# Reading a Nanobody Interface, One Mutation at a Time

The target is a DDE-type integrase/transposase/recombinase from Paenibacillus, and the sequence shown may be only one domain of it. Enzymes of this family cut and join DNA.

Target sequence: MDQKFKVNEPNKVWVADITYIRCTERRLYLASIMDLCTREIVGWRLGERMTTELVLGALDDAYAAKKPKRKVLHHSDRGSQYASDEYRKRLKTLR

The binder is a nanobody, a single antibody domain with three variable loops (CDR1 to CDR3) on a conserved framework. Residues in both chains are numbered sequentially along the sequences shown.

Starting nanobody: QVQLQESGGGLVQAGGSLRLSCAASGNIFKGSIMGWYRQAPGKEREFVAAISSRQNAKYADSVKGRFTISRDNAKNTVYLQMNSLKPEDTAVYYCASLTKNYWGQGTQVTVSS

Folding the sequences together gives this model.
């Protein structure tokens, strides 16, 4: 019934990722949310630690920027930050 | 086949200014977070600044208030305005796509006292 959205439409599928940015004097990580249709980064955060707060910040940034009216399907790798209770609860709140 | 090309480097006295430009191919630039890194002799590369396609910018603490990153999405070009330059800013400056992991060849900036 609710199977009308497609990967070829914006704000249907978002992909979360953390990228290590090589800096010898400081660790720097990019948490990002990418729209799979447009390939636009819709939310992002830089930080010196791979924390749940970093990935939550990127997720919240994406929702603030796009304010989707329909449910978004979320995909991520099996990073511990994405498996956290805090992240799962935030996803349920944001839908 | 250069996909990212920096320009605008040179020799400048302390307290001076330079503006760097980076021209990118559209497939690297569009939708990407673009940024600048620098590498001084004998040191490893360090982050300077990054900017999203939505014009949201972030800076390393060492350059905040002195450097400004900007982008022209129509020209697939990212800029770094560097003001109040110090000798410690001397480095090769690299343009990069942070999201697609492409790097330019670099441009030398030398700040003399």
């Amino acid at each position: 019934m609710d199977q009308k959205f497609k990967v070829n439409e914006p704000n249907k599928v978002w992909v979360a990722d953390i990228t290590y940015i090589r800096c010898t004097e400081r660790r720097l990580y990019l948490a990002s949310i990418m729209d799979l249709c447009t390939r636009e980064i819709v939310g992002w955060r830089l930080g010196e630690r791979m924390t749940t707060e970093l990935v939550l910040g990127a997720l919240d940034d994406a929702y603030a920027a796009k304010k989707p009216k329909r449910k978004v399907l979320h995909h991520s790798d099996r990073g511990s930050q994405y498996a956290s209770d805090e992240y799962r609860k935030r996803l349920k709140t944001l839908r | 086949q250069v996909q990212l090309q920096e320009s605008g480097g040179g020799l400048v006295q302390a307290g001076g200014s330079l503006r760097l430009s980076c021209a990118a191919s559209g497939n690297i630039f569009k939708g990407s977070i673009m940024g600048w890194y620098r590498q001084a002799p004998g040191k490893e590369r360090e982050f300077v600044a990054a900017i999203s396609s939505r014009q949201n910018a972030k800076y390393a603490d060492s350059v905040k208030g002195r450097f400004t990153i900007s982008r022209d999405n129509a020209k697939n070009t990212v800029y770094l305005q560097m003001n109040s330059l110090k000798p410690e800013d001397t480095a090769v400056y690299y343009c990069a796509s942070l999201t697609k992991n492409y790097w330019g060849q670099g441009t030398q900036v030398t700040v003399s006292s």

In the predicted complex, the nanobody sits over a strand of the target containing Trp44, Arg45 and Leu46, flanked by loops around Ile21 to Leu28 and Arg39 to Ile41, with a helix bearing Asp61, Ala65 and Lys66 at one edge. Target Trp44 is the hub: binder residues Ile33, Ala50, Ser52 and Lys58 pack against it, and binder Asn56 hydrogen-bonds to it. The framework contributes too, with binder Phe47 against target Leu28 and Leu46, Tyr37 against Ile21, and Glu44 hydrogen-bonded to Thr24. Binder Arg54 forms a salt bridge with target Glu40, though it also lies near the like-charged Lys66.

Structures and outcomes here are all computed: each verdict comes from a model's scoring of a predicted interface, and no experiment has confirmed any of them. Each round makes one mutation in the best design so far, called the parent.

## Round 1: G31S

Binder Gly31, in CDR1, has no side chain to offer and only brushes target Arg39, Glu40 and Ile41. What does G31S do to how well the binder recognises the target?

Result: Predicted recognition looks essentially the same, so the starting design remains the parent. Ser31 gains a side-chain hydrogen bond to the backbone of target Arg39, while binder Thr99 loses its packing on Ile41. The gain and the loss may roughly cancel.

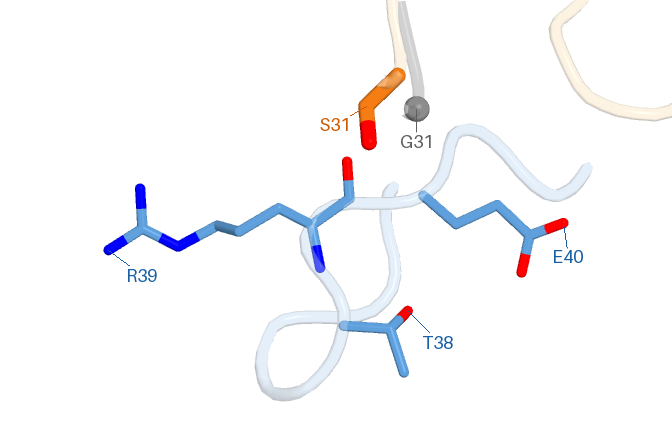
Close-up of G31S near target Thr38, Arg39 and Glu40, with the old side chain in gray, the new one in orange and the target's residues in blue. These views use one predicted model apiece and draw its polar contacts as dashes; a bond that most other predictions lack is treated as absent in the text.

## Round 2: I33F

Binder Ile33, also in CDR1, packs against target Leu30, Ile41 and Trp44, a nonpolar patch. Phenylalanine is nonpolar as well, but larger and aromatic. Real talk: is I33F bad news for binding?

Result: Yes, predicted binding suffers, and by a large margin, so the parent is unchanged. The model finds no placement for Phe33 that it trusts. Since the nonpolar character is kept, the likelier problem is size or shape: the space that holds isoleucine may not accommodate a bulkier ring.

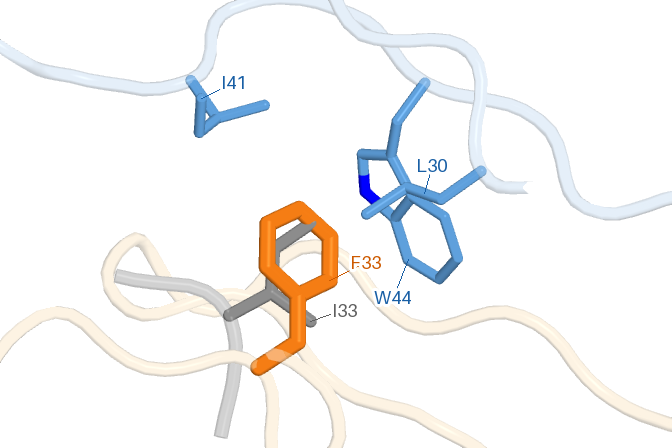
Close-up of I33F beside target Leu30, Ile41 and Trp44.

## Round 3: N56L

Binder Asn56, in CDR2, makes a hydrogen bond to target Trp44. Leucine is similar in size but nonpolar. Should we expect N56L to leave binding intact, or change it?

Result: Change it, for the worse, according to the prediction. The mutation is dropped. Leu56 has no confidently modelled position, and its side chain cannot hydrogen-bond, so losing the polar link to Trp44 is a plausible cause.

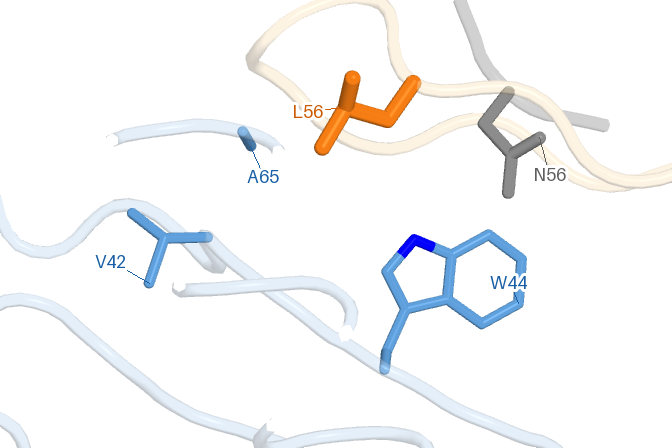
Close-up of N56L, with target Val42, Trp44 and Ala65 drawn.

## Round 4: N56R

The parent still has Asn56 and its hydrogen bond to target Trp44. Arginine keeps the ability to hydrogen-bond, but is much longer and carries a positive charge. Evaluate N56R: better binder, worse binder, or equivalent?

Result: A worse binder, by prediction, and the parent keeps its asparagine. Arg56 is not placed with confidence either. Polarity alone evidently does not satisfy this position in the model; the extra length or the charge may be what it tolerates poorly.

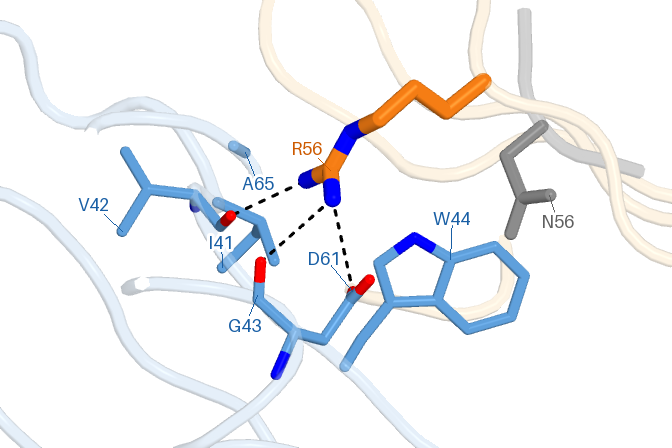
Close-up of N56R, with target Ile41, Val42, Gly43, Trp44, Asp61 and Ala65 drawn.

## Round 5: S52K

Binder Ser52, in CDR2, is a small residue resting against target Trp44. Lysine replaces it with a long, positively charged chain. Does S52K improve, impair, or maintain binding?

Result: It likely impairs binding, so the parent carries on with Ser52. The model cannot settle Lys52 into a reliable position. A long charged chain is probably hard to fit where a small one lies directly against the tryptophan.

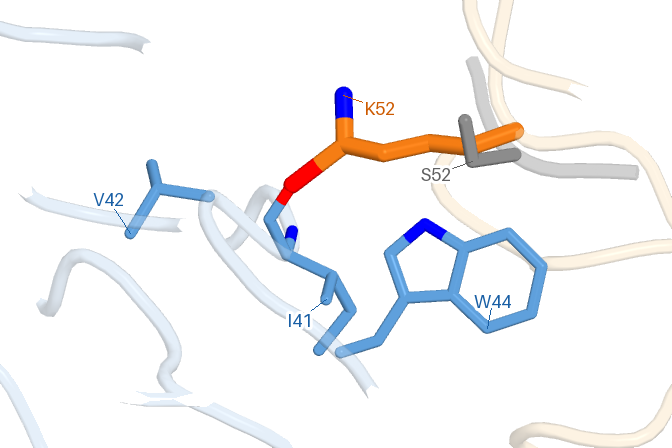
Close-up of S52K near target Ile41, Val42 and Trp44.

## Round 6: N101Q

Binder Asn101, in CDR3, has no steady contact with the target. Glutamine has the same amide group on a side chain one carbon longer. True or false: with N101Q, the binder no longer binds the target as well as the parent?

Result: False; it is predicted to bind better, and N101Q becomes part of the new parent. Gln101 now lightly touches target Thr19 and Tyr20. The added length probably helps it reach them, though such slight contacts may not be the whole story.

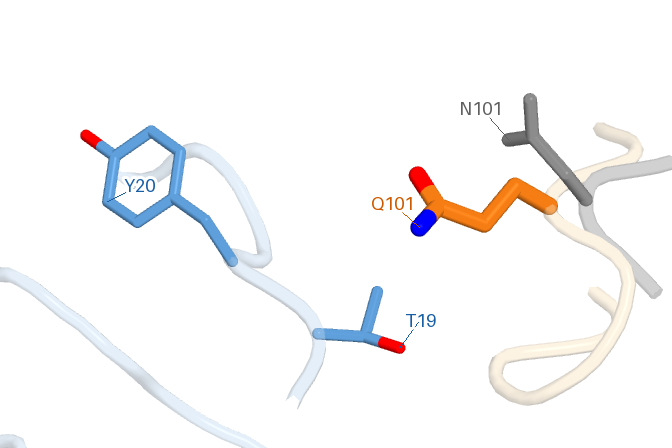
Close-up of N101Q near target Thr19 and Tyr20.

## Round 7: S53D

With Gln101 in place, attention returns to CDR2. Binder Ser53 makes only slight contact with target Glu40, and aspartate would bring a negative charge to the same spot. How does S53D affect recognition of the target?

Result: Recognition is predicted to stay essentially the same, and the parent keeps Ser53. Asp53 ends up close to Glu40, which is also negative. That should be mildly unfavorable, yet the score barely registers it, and the contacts do not show why.

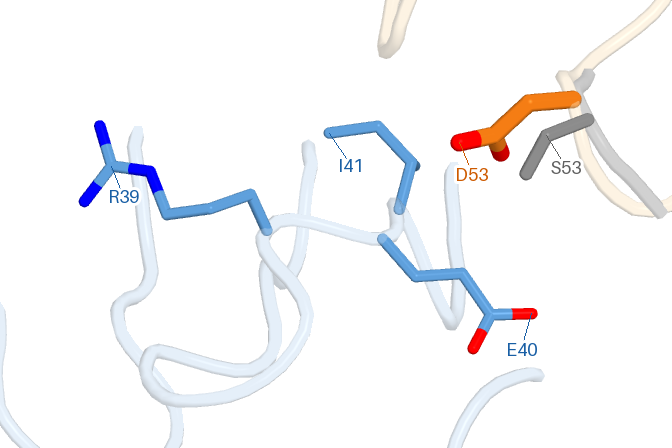
Close-up of S53D near target Arg39, Glu40 and Ile41.

## Round 8: L98Q

Binder Leu98, in CDR3, packs on target Leu46, one nonpolar side chain against another. Glutamine is close in size but polar. Real talk: is L98Q bad news for binding?

Result: No, it's neutral news in the prediction, and Leu98 stays in the parent. Gln98 packs on target Ile21 instead. Elsewhere, the backbone of binder Arg45 bonds to the backbone of target Glu25, and binder Arg54 hydrogen-bonds to the backbone of Ala65, while binder Tyr37 loses its packing on Cys23. These shifts may offset the loss at Leu46.

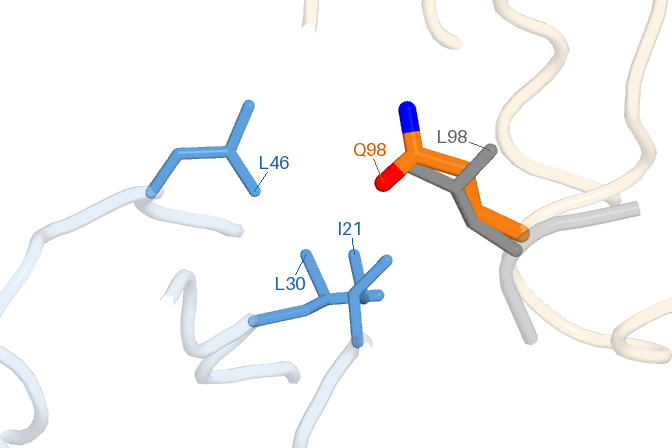
Close-up of L98Q near target Ile21, Leu30 and Leu46.

## Round 9: K58N

Binder Lys58, in CDR2, packs on target Trp44 but also sits near target Arg45, another positive charge. Asparagine is shorter and uncharged. Should we expect K58N to leave binding intact, or change it?

Result: Leave it intact, the model suggests; the parent does not change. Asn58 packs on both Trp44 and Leu46, and the like-charge proximity is gone. Relieving it brings no visible benefit, so the repulsion was perhaps weak to begin with.

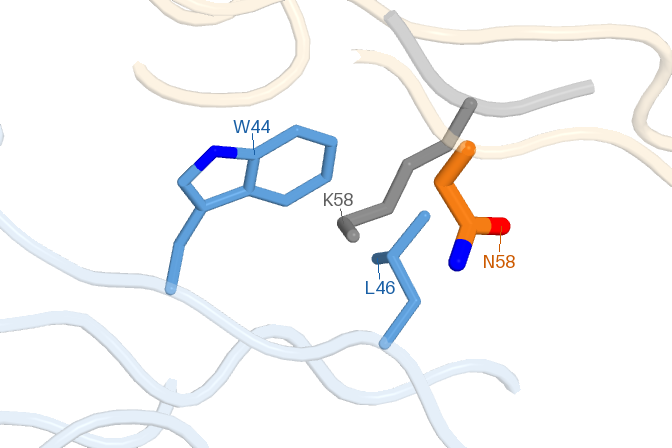
Close-up of K58N against target Trp44 and Leu46.

## Round 10: Q101T

Binder Gln101, the CDR3 residue carried forward earlier, lightly touches target Thr19 and Tyr20. Threonine is shorter but still polar. Evaluate Q101T: better binder, worse binder, or equivalent?

Result: Equivalent, by prediction, so Gln101 is retained. Thr101 keeps a light touch on Thr19 but not on Tyr20, and binder Arg54 now packs on target Lys66. A modest polar side chain seems to be enough here.

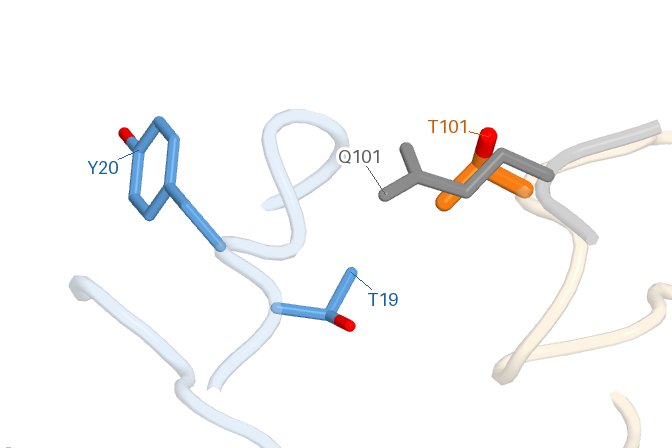
Close-up of Q101T near target Thr19 and Tyr20.

## Round 11: Q101G

The same Gln101, with the same light contacts to target Thr19 and Tyr20, is now replaced by glycine, which has no side chain at all. Does Q101G improve, impair, or maintain binding?

Result: It likely impairs binding, and the parent holds on to glutamine. Gly101 has no steady contact with the target. Without a side chain it cannot reach Thr19 or Tyr20, and glycine's extra flexibility may also cost something in this loop.

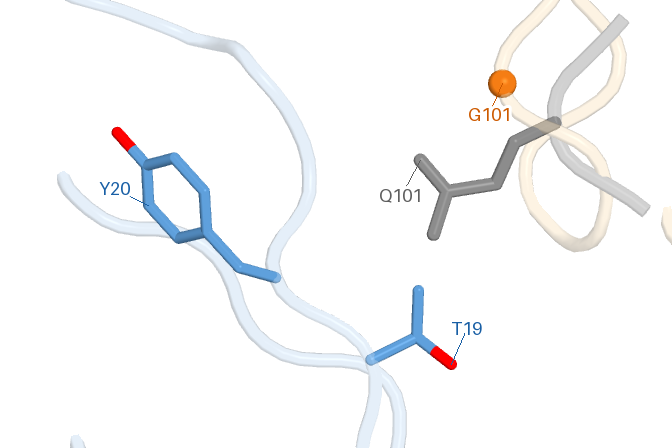
Close-up of Q101G near target Thr19 and Tyr20.

## Round 12: N56H

Binder Asn56 still hydrogen-bonds to target Trp44. Histidine is polar too, but larger and ring-shaped. True or false: with N56H, the binder no longer binds the target as well as the parent?

Result: False; it is predicted to bind just as well, though not better, so Asn56 stays. His56 gives up the hydrogen bond for slight contacts with Trp44 and Asp61. The hydrogen bond therefore does not look indispensable, and the contacts do not say what makes up for it.

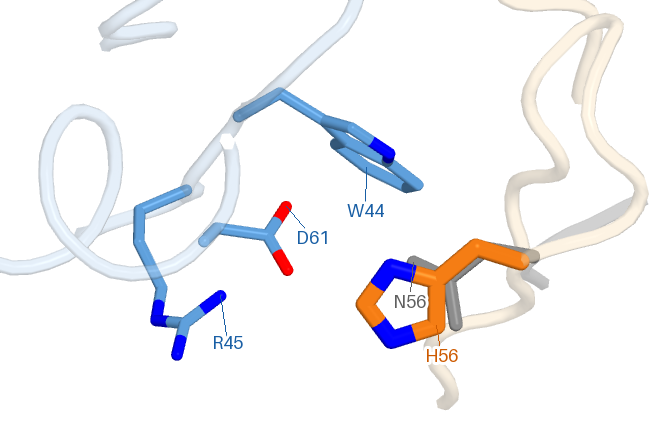
Close-up of N56H near target Trp44, Arg45 and Asp61.

## Round 13: N56Y

At the same position, with the same hydrogen bond to target Trp44 at stake, tyrosine offers a still larger aromatic ring with a hydroxyl group. How does N56Y affect recognition of the target?

Result: Recognition suffers in the prediction, and asparagine remains in the parent. Tyr56 only grazes target Trp44 and Ala65, and the hydrogen bond is gone. Its bulk is a reasonable suspect, since the ring gains little contact in return.

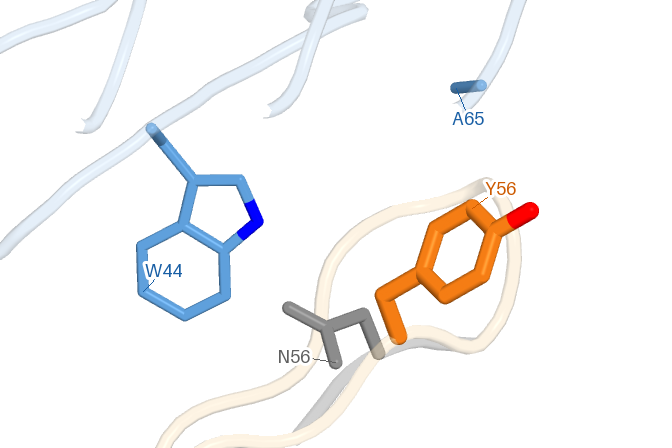
Close-up of N56Y near target Trp44 and Ala65.

## Round 14: R54S

In the current parent, binder Arg54 in CDR2 packs on target Glu40 while lying near the like-charged Lys66. Serine removes both the length and the charge. Real talk: is R54S bad news for binding?

Result: No, it's neutral news as far as the model can tell, and Arg54 stays. Ser54 makes only slight contact with Glu40 and Ile41. Arginine's attraction to Glu40 and its repulsion from Lys66 may have largely balanced out, leaving little to lose.

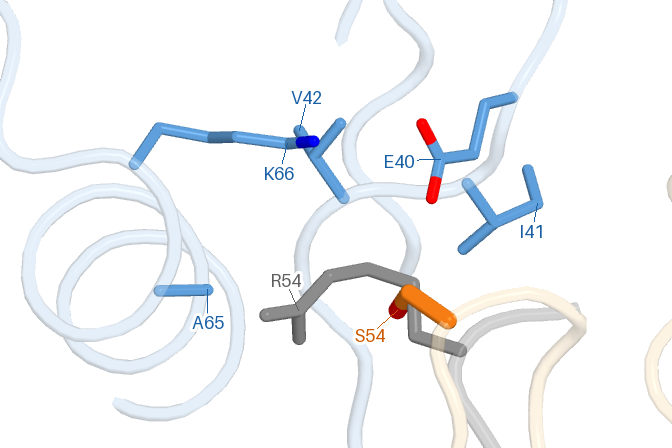
Close-up of R54S, with target Glu40, Ile41, Val42, Ala65 and Lys66 drawn.

## Round 15: N56D

Binder Asn56 and its hydrogen bond to target Trp44 come up once more. Aspartate is nearly the same size and shape, but negatively charged. Should we expect N56D to leave binding intact, or change it?

Result: Change it, for the better, the model predicts. N56D joins N101Q in the new parent. Asp56 keeps the hydrogen bond to Trp44, so the small size and polar contact are preserved. The contacts do not show where the added benefit comes from; the negative charge is the obvious difference.

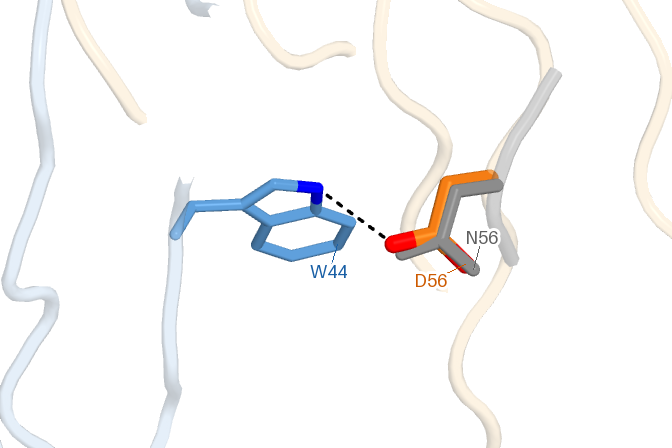
Close-up of N56D beside target Trp44.

## Round 16: G31S

This mutation returns in a changed setting, since the parent now has Asp56 and Gln101. Binder Gly31 again only skims target Arg39, Glu40 and Ile41. Evaluate G31S: better binder, worse binder, or equivalent?

Result: Equivalent, by prediction, and Gly31 stays. Ser31 lightly touches Thr38, Arg39 and Ile41, this time without a hydrogen bond. Elsewhere, binder Tyr37 packs on Leu28 and Arg54 forms a salt bridge with Glu40, while Leu98 loses its packing on Ile21. The serine itself adds little contact, which fits the flat result.

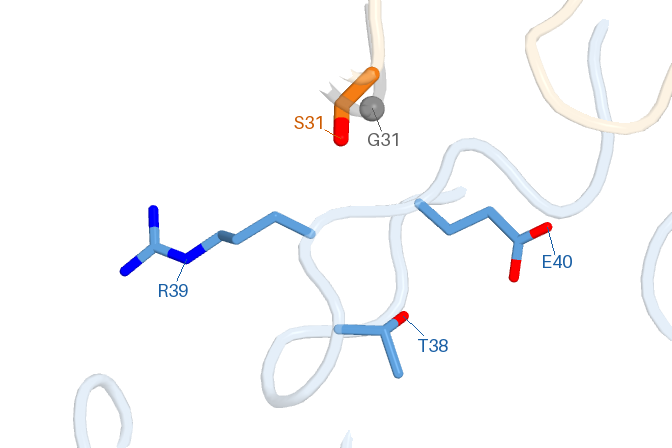
Close-up of G31S in the newer parent, with target Thr38, Arg39 and Glu40 drawn.

## Round 17: I33K

Binder Ile33 still packs on target Leu30, Ile41 and Trp44. Lysine would put a flexible, positively charged chain into that nonpolar setting. Does I33K improve, impair, or maintain binding?

Result: It likely impairs binding, and severely, so Ile33 stays in the parent. Lys33 has no position the model is sure of. Burying a charge among nonpolar side chains is costly, which probably accounts for much of the drop.

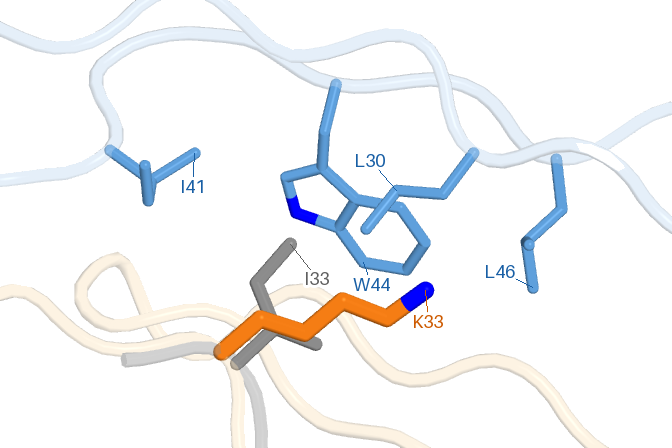
Close-up of I33K near target Leu30, Ile41, Trp44 and Leu46.

## Round 18: S32Y

Next door in CDR1, binder Ser32 makes no steady contact with the target. Tyrosine is far larger and aromatic, with a polar hydroxyl. True or false: with S32Y, the binder no longer binds the target as well as the parent?

Result: False; it is predicted to bind better, and S32Y is carried forward. Tyr32 lightly touches target Arg39 and Ile41. Binder Thr99 loses its packing on Ile41, and Asp56 now lies near the like-charged Asp61. The larger side chain may help by covering more surface, but these contacts explain the gain only in part.

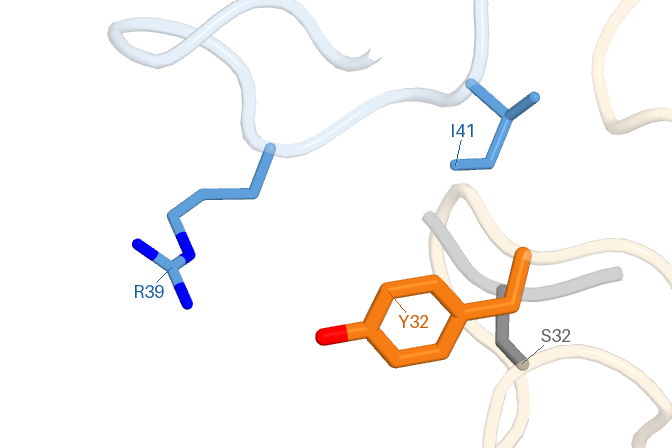
Close-up of S32Y near target Arg39 and Ile41.

## The final design

The overall best design carries S32Y, N56D and N101Q, and is predicted to bind far better than the starting nanobody.

Final nanobody: QVQLQESGGGLVQAGGSLRLSCAASGNIFKGYIMGWYRQAPGKEREFVAAISSRQDAKYADSVKGRFTISRDNAKNTVYLQMNSLKPEDTAVYYCASLTKQYWGQGTQVTVSS

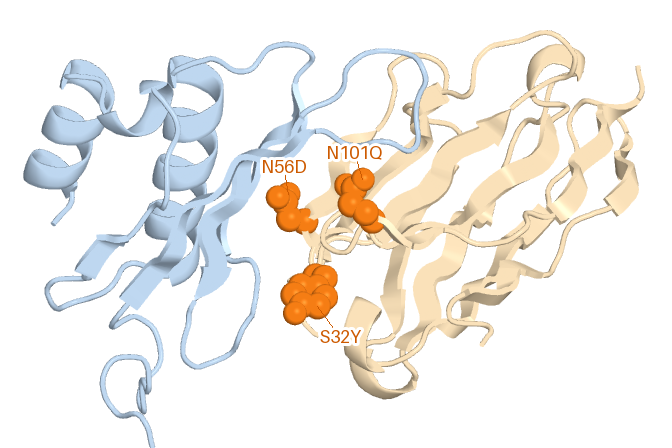
The whole final complex, with the target in pale blue, the binder in pale orange and the side chains that differ from the start as orange spheres.

## What this target wants from a binder

The predictions favor a binder centred on target Trp44 and its nonpolar neighbours. Binder position 33 looks the most demanding: isoleucine suits the patch formed by Leu30, Ile41 and Trp44, while a larger ring or a positive charge is heavily penalised. Position 52, also against Trp44, appears to want something small; lysine is the only alternative tried.

Position 56 favors a small polar side chain that can hydrogen-bond to Trp44, with aspartate ahead of asparagine. Histidine is tolerated, while leucine, arginine and tyrosine are predicted to weaken binding. At position 101, the model prefers glutamine to asparagine or glycine, and threonine does about as well. At position 32, tyrosine is favored over serine, although its contacts are light.

Positions 31, 53, 54, 58 and 98 tolerate the single substitution tried at each, so they look like places to adjust other properties, with no promise that other residues would do as well. Binder Phe47 packs on Leu28 and Leu46 in the final model, and Tyr37 and Ala50 also contact the target, but none of these three was varied, so their importance is inferred from contacts alone.

What to avoid, on these predictions, is bulk or positive charge crowded against Trp44, and a bare glycine at position 101. Each favorable mutation was judged on top of those before it, so how much each would contribute alone in the starting design remains open for S32Y and N56D.